# Design review: a minibinder against bacterial glutaredoxin

Target, bacterial glutaredoxin: MASVIIYTTNSCPYCKAAKNLLHSKGIPYQEINVEEDQTKRKWLTQVTGQRTVPQIFINDKSIGGFQELSELDQEGKLDGMLV

Starting minibinder, 94 residues: SERRRRRRLIRQFRKLYRQIKRIAKKTKNPEARRELREVLEQFEDTHRTDLKRMSPKRMRRFIFINYNIALDIIQEGGIDAELTLDAEEEEEED

This is the structural model for those sequences.
């Protein structure tokens, strides 16, 4: 079973969009809110090279944020990554 | 043509940006204002770096994504404002 993890903050419209997309496709995911977690935010920046949210991981591989998730979905590649 | 299609999309991009900016300026809801400013930053970053090089397909998706995100913010924030996205028209003048 594929793992999907999304790192978010409060009042994050693109995080909401990413969760809506995952939900619309019936994809279960774990959300980790890092609003008050500076240690985790620093870790995310080190691992991804990016300071922004959302940060989405599929099977422990960083895919980026909402635009990258949307591109995978539009290209029909998202379902293949979840097997 | 791709050049003509791109110009229409740039016009839509700018029109949408102006609408969101006006709504963010007028609203008394500070949470919604902050979220709308995050959307505005996406437009401003895109304009500075890559608008003229963005494919029409990618630009259309950018516009659609940010239109819907802004619409959700407006609705959830209880903001009495309209946000319009003109239909993409290929037959105008041609």
């Amino acid at each position: 079973m594929a793992s999907v993890i999304i790192y978010t903050t409060n009042s994050c419209p693109y995080c909401k969009a990413a969760k809506n997309l995952l939900h619309s496709k019936g994809i279960p995911y774990q959300e980790i809110n890092v609003e008050e977690d500076q240690t985790k935010r620093k870790w995310l920046t080190q691992v991804t090279g990016q300071r922004t949210v959302p940060q989405i991981f599929i099977n422990d591989k960083s895919i980026g944020g909402f635009q990258e998730l949307s591109e995978l979905d539009q290209e029909g590649k998202l379902d293949g990554m979840l097997v | 043509s791709e050049r003509r299609r791109r110009r229409r999309l740039i016009r839509q991009f700018r029109k949408l940006y102006r609408q969101i900016k006006r709504i963010a300026k007028k609203t008394k809801n500070p949470e919604a204002r902050r979220e709308l400013r995050e959307v505005l930053e996406q437009f401003e970053d895109t304009h500075r770096t890559d608008l003229k090089r963005m494919s029409p397909k990618r630009m259309r998706r950018f516009i659609f994504i940010n239109y819907n995100i802004a619409l959700d913010i407006i609705q959830e924030g209880g903001i009495d404002a309209e946000l319009t996205l003109d239909a993409e028209e290929e037959e105008e003048e041609d």

The site centred on the target's P13 and Y14, flanked by S11, C12, K16 and A17. It also took in a target loop running from G49 to P54 and a helical surface bearing F66, Q67 and the acidic E68, E71 and E75.

The starting binder used its second and third helices. From helix 2, E35 lay against target P13 and Q42 against target Y14. From helix 3, I65, I69 and I73 supplied nonpolar contact, N66 hydrogen-bonded to target Y14, and R58 and E76 formed salt bridges with target E71 and K16, respectively.

All structures and binding effects here were computed, and would need experiments to confirm them.

## The P13 and Y14 patch and its rim

The bottom line on E76N was that predicted binding was unaffected. The helix 3 glutamate had paired with target K16, which the shorter, neutral asparagine only grazed. That salt bridge therefore seemed to contribute little, and the starting design was retained.

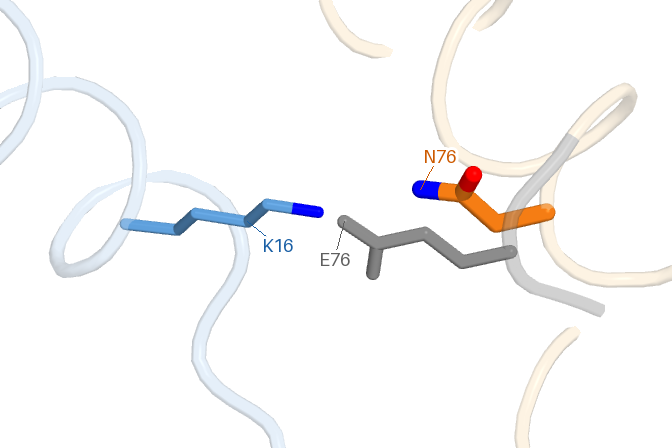
E76N beside target K16, with the old side chain gray, the new one orange and the target's residues blue. Dashes in these pictures mark polar contacts in a single prediction; the text follows the consensus of the predictions, so the two can differ.

What E31D+E35Q+E38D+I69V produced was essentially unaltered binding in the model. The smaller V69 still met target P13 and Y14 but no longer reached A17, and Q35 only brushed target P13. A new salt bridge from binder D72 to target K16 may have offset these losses. The mutant was not kept.

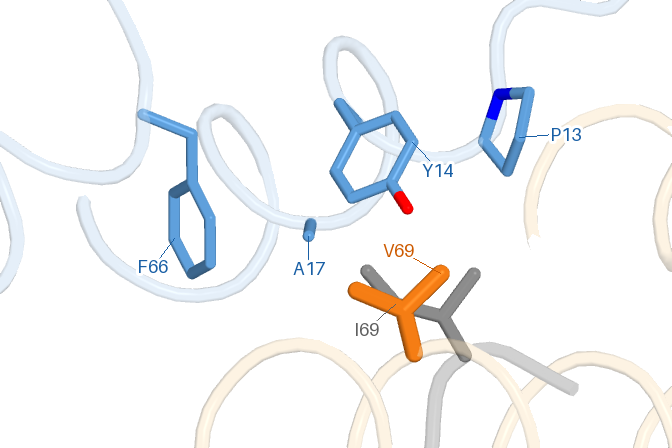
I69V with target P13, Y14, A17 and F66.

Predicted affinity after E35S+E38S+V39M+I69F was about the same, so the starting design stayed. F69 extended its contact to target F66 and M39 settled against target Y14, while S35 largely let go of target P13. Gains and losses may have cancelled.

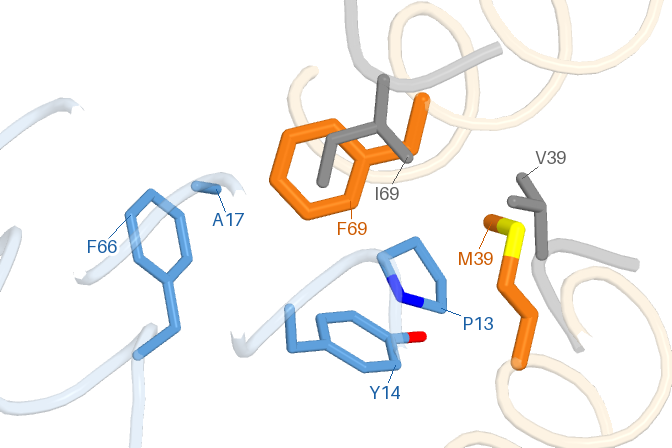
I69F and V39M with target P13, Y14, A17 and F66.

For E31L+D72A, the verdict was poorer predicted binding, and the pair was dropped. Binder E31 had only skimmed target S11 and D72 had no lasting partner, yet the mutant could not be placed reliably on the target. The earlier contacts did not explain this.

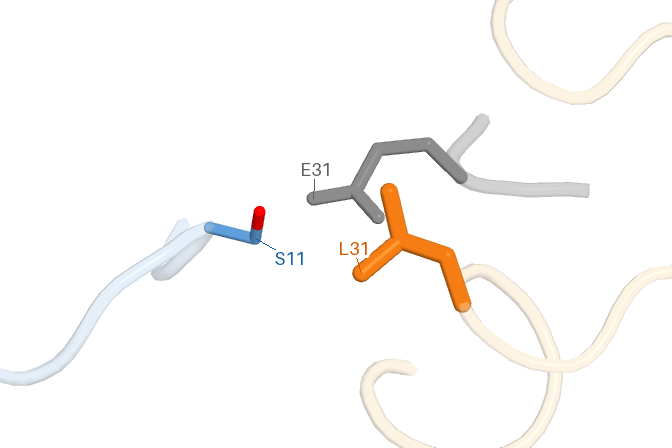
E31L near target S11.

E31D+V39I+R58V+D72S produced weaker predicted binding and was also dropped. No dependable bound arrangement emerged. Valine could not replace the salt bridge from R58 to target E71, a plausible cause, although both this mutant and the previous one also removed binder D72.

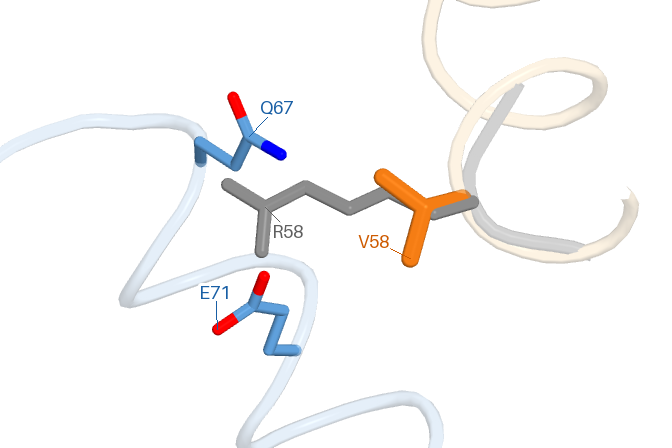
R58V, laid onto the earlier design's pose, with target Q67 and E71.

Predicted affinity after E38N+Q42H+N66H+I73V was greatly improved. H42 kept the contact with target Y14 and also reached the target loop, resting against T52 and hydrogen-bonding to the V53 backbone. N38 closed onto target P13, H66 preserved the hydrogen bond to target Y14, and V73 stayed on target P13. Binder E35 also gained a salt bridge with target K16.

Histidine combines a flat ring with hydrogen-bonding nitrogens, which may suit a place between a tyrosine and exposed backbone, but no substitution was tested alone. All four were carried forward in the best design so far.

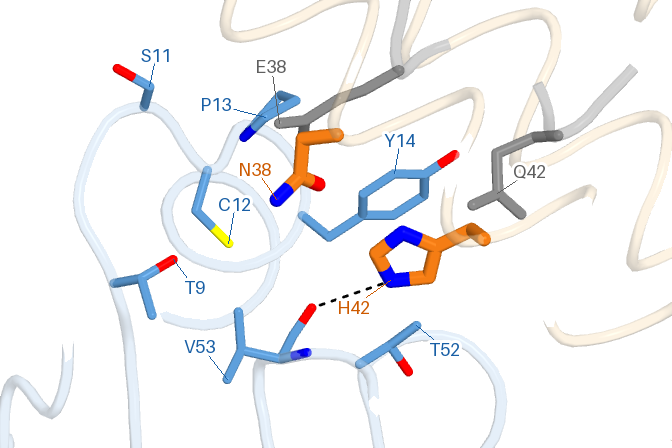
E38N and Q42H with target residues including P13, Y14, T52 and V53.

The bottom line on V39W+R48W was poorer predicted binding than the best design so far, and it was set aside. W39 added a hydrogen bond to target Y14, and W48 removed a positive charge near target R51 without finding a partner. However, H42 lost its bond to the target V53 backbone and N38 shifted from target P13 towards S11, suggesting that the added bulk disturbed its neighbours.

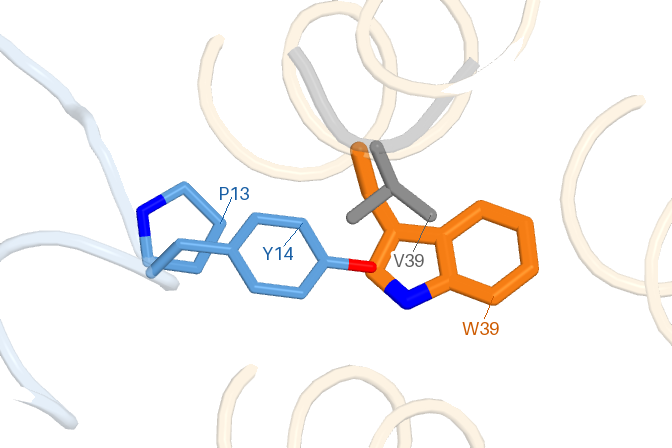
V39W with target P13 and Y14.

What H42I+I69W produced was far weaker predicted binding, with no well-defined complex, and it was discarded. Isoleucine's side chain could not make the hydrogen bond from H42 to target V53, and tryptophan may have been too large for the space beside target P13 and Y14. Either could have been responsible.

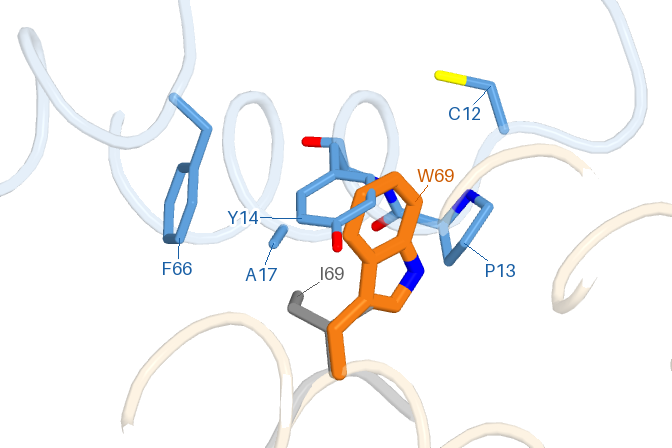
I69W, laid onto the earlier design's pose, with target C12, P13, Y14, A17 and F66.

## The acidic helical surface

Predicted affinity after E31A+R48K+R61Y+I69L was sharply reduced, and none of the four was kept. Binder R61 had formed salt bridges with target E71 and E75. Tyrosine lay along target S70, E71 and Q74 and hydrogen-bonded to S70, but brought no charge to this acidic surface. A31 also lost the hydrogen bond to target S11, and L69 traded target P13 for F66, so the cost may have been shared.

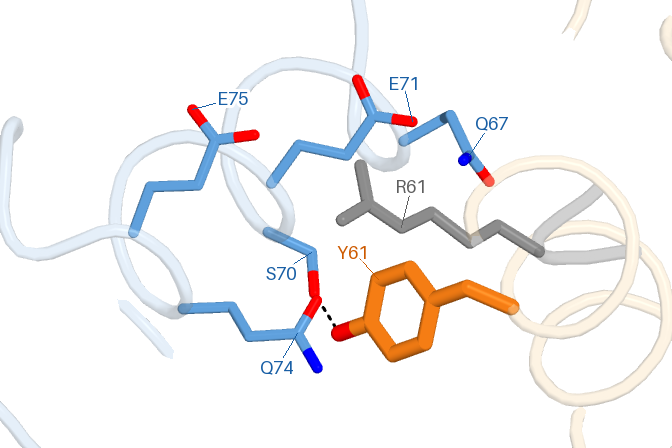
R61Y with target Q67, S70, E71, Q74 and E75.

For R34K+F62Y, the verdict was no real change in predicted binding, and the pair was not adopted. Y62 leaned on target Q67 as phenylalanine had, its hydroxyl adding no evident bond. K34, like the arginine, scarcely reached target S11.

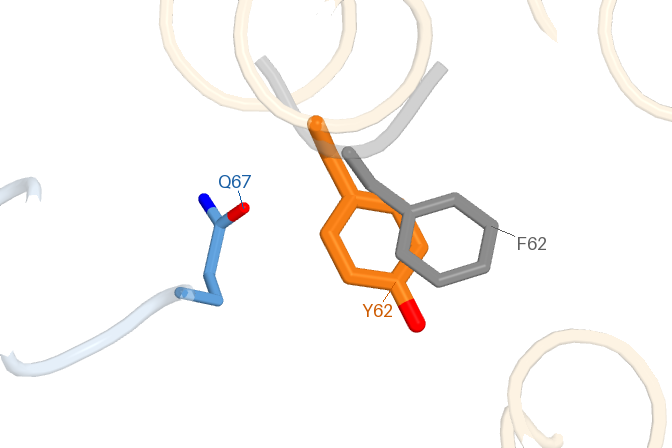
F62Y beside target Q67.

E35P+R58M produced weaker binding in the model and was rejected. P35 still touched target P13 but gave up the salt bridge to K16, and M58 lost those to target E68 and E71. Binder E31 also lost its bond to target S11. The missing charge pairs probably mattered, and proline may have strained helix 2.

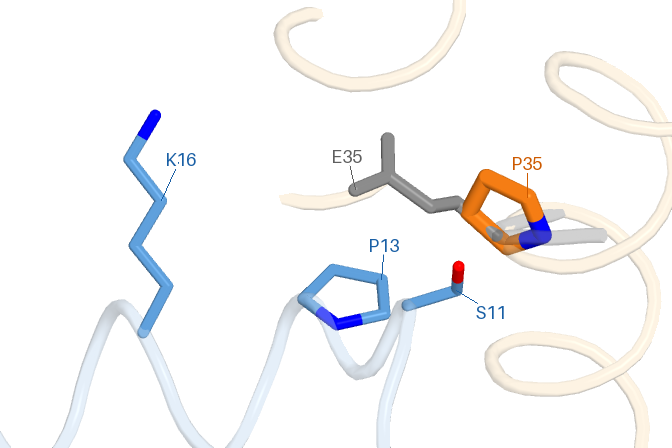
E35P with target S11, P13 and K16.

## The R51 loop, Q67 and the periphery

Predicted affinity after D45E+I65T was improved. Binder D45 had formed a salt bridge with target R51; the longer glutamate instead hydrogen-bonded to that residue's backbone while staying against T52. T65 kept isoleucine's contacts with target F66 and Q67 and added a hydrogen bond to Q67. Threonine's methyl and hydroxyl plausibly suited this partly polar spot. Both substitutions entered the best design so far, their separate contributions unknown.

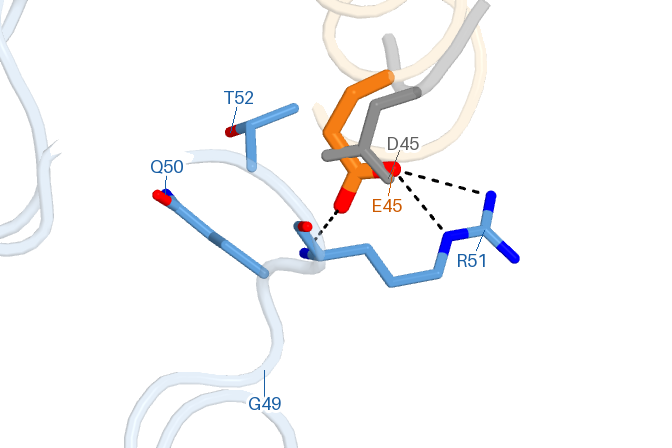
D45E with target G49, Q50, R51 and T52.

The bottom line on V39W+R48Q was poorer predicted binding, so it went no further. Despite their like charges, binder R48 had rested against target R51 while hydrogen-bonding to the target G49 backbone; glutamine did neither. W39 again bonded to target Y14, but binder E45, R61 and T65 lost their polar links to target R51, E75 and Q67, respectively. Both V39W mutants also replaced R48, so the tryptophan could not be blamed alone.

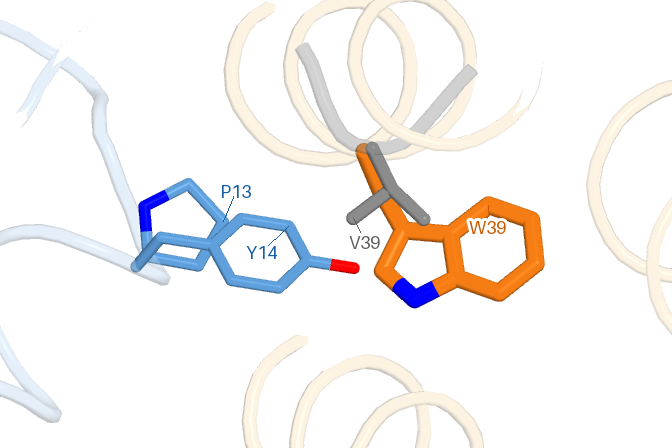
V39W next to target P13 and Y14.

What R34A produced was tighter predicted binding, and it was carried into the best design so far. Arginine and alanine alike made only glancing contact with target S11, and binder T65 lost some packing against target Q67, so the contacts did not explain the gain. Alanine's preference for helices may have steadied helix 2.

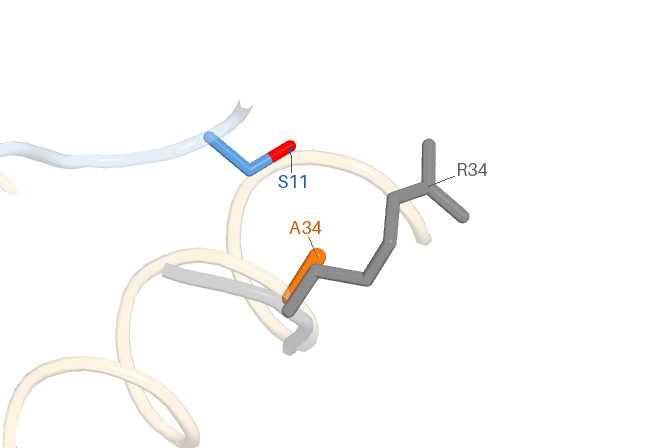
R34A near target S11.

Predicted affinity after V39P+E45Q was greatly reduced, and the mutant was discarded. Q45 retained the hydrogen bond to the target R51 backbone but lost the salt bridge that E45 had by then also formed. P39 still met target Y14, yet binder N38 took new partners and hydrogen bonds to target S11, G49 and Q67 disappeared. Such widespread change would fit a proline distorting helix 2, though the lost charge may also have counted.

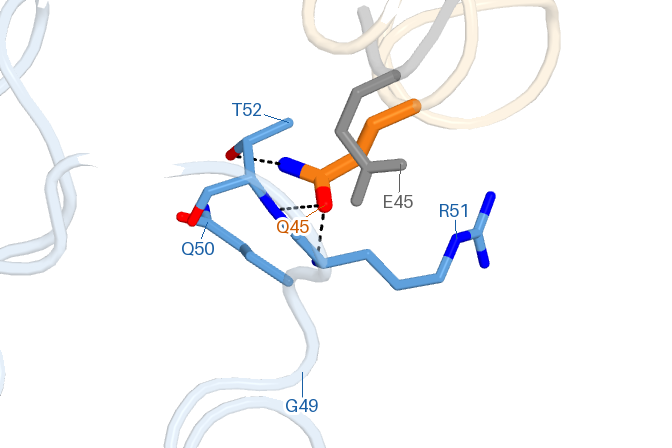
E45Q with target G49, Q50, R51 and T52.

For F62S+E82D, the verdict was that predicted binding was unaffected, and neither was kept. S62 replaced the ring's contact with a hydrogen bond to target Q67, while T65 lost its own bond to that residue, perhaps an even exchange. Binder position 82, in a loop, had no persistent target contact.

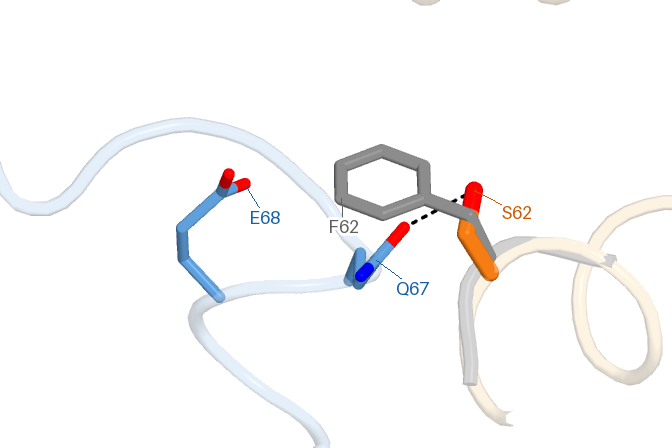
F62S with target Q67 and E68.

K52G+T65L produced much weaker predicted binding and was rejected. L65 lay against target F66 and Q67 but could not supply threonine's hydrogen bond. Binder position 52 had no stable partner on the target before or after, although glycine could have loosened the loop between the binding helices. The two effects were not separated.

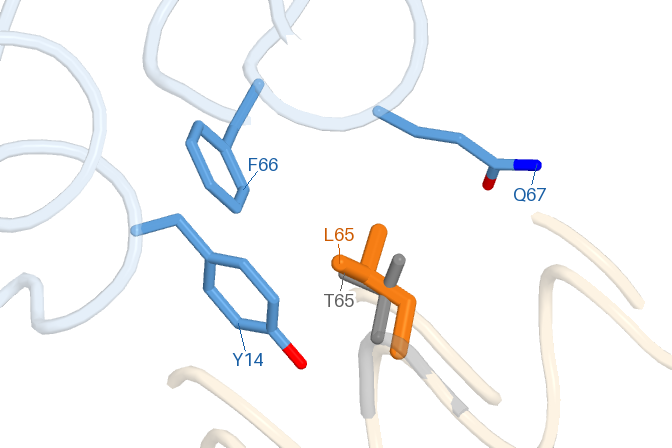
T65L with target Y14, F66 and Q67.

Predicted affinity after E82D alone was essentially unchanged, and it was not adopted. Neither acid engaged the target from this loop. Binder R61 gained a salt bridge with target E71, without evident benefit.

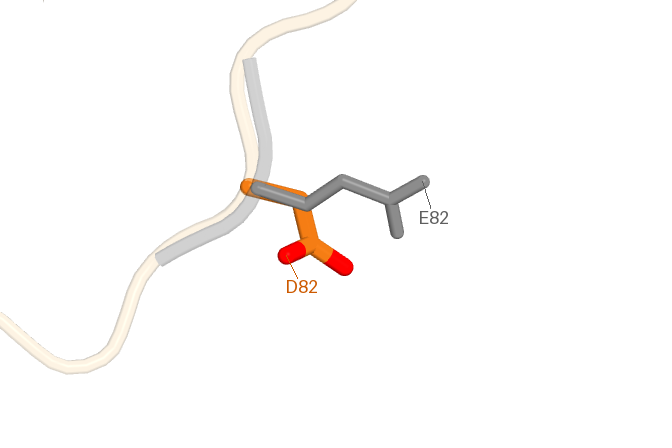
E82D, with no target residue close enough to be drawn.

## The interface as a whole

The best design overall carried R34A+E38N+Q42H+D45E+I65T+N66H+I73V. It was predicted to bind far better than the starting design, with a well-defined modelled interface.

Final sequence: SERRRRRRLIRQFRKLYRQIKRIAKKTKNPEARAELRNVLEHFEETHRTDLKRMSPKRMRRFIFTHYNIALDVIQEGGIDAELTLDAEEEEEED

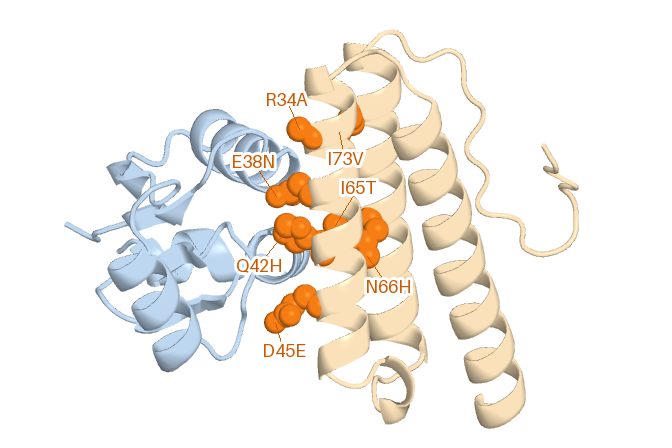
The final complex, with the target pale blue, the binder pale orange and the side chains that differ from the start as orange spheres.

The predictions favored a binder that surrounded target P13 and Y14 with moderately sized side chains: N38, V39, I69 and V73, together with histidines at 42 and 66 that could both pack and hydrogen-bond. Along the target loop, they favored side chains able to reach backbone, with binder H42, E45 and R48 bonding to target V53, R51 and G49, respectively. Beside target F66 and Q67, the preferred designs had a small, hydroxyl-bearing threonine at binder position 65. Most of these preferences were inferred from combined substitutions; only alanine at 34 was shown to help by itself.

At the rim, the predictions favored keeping complementary charges, with binder E35 facing target K16, E45 facing target R51, and R58 and R61 facing the target's acidic helical surface. Binder positions 62, 76 and 82 tolerated the replacements tried. The changes to avoid, each seen only alongside others, were proline in helix 2, tryptophan at binder position 39 or 69, glycine at 52, nonpolar replacements for E31, H42 or T65, and removal of the charge at 35, 45, 48, 58, 61 or 72.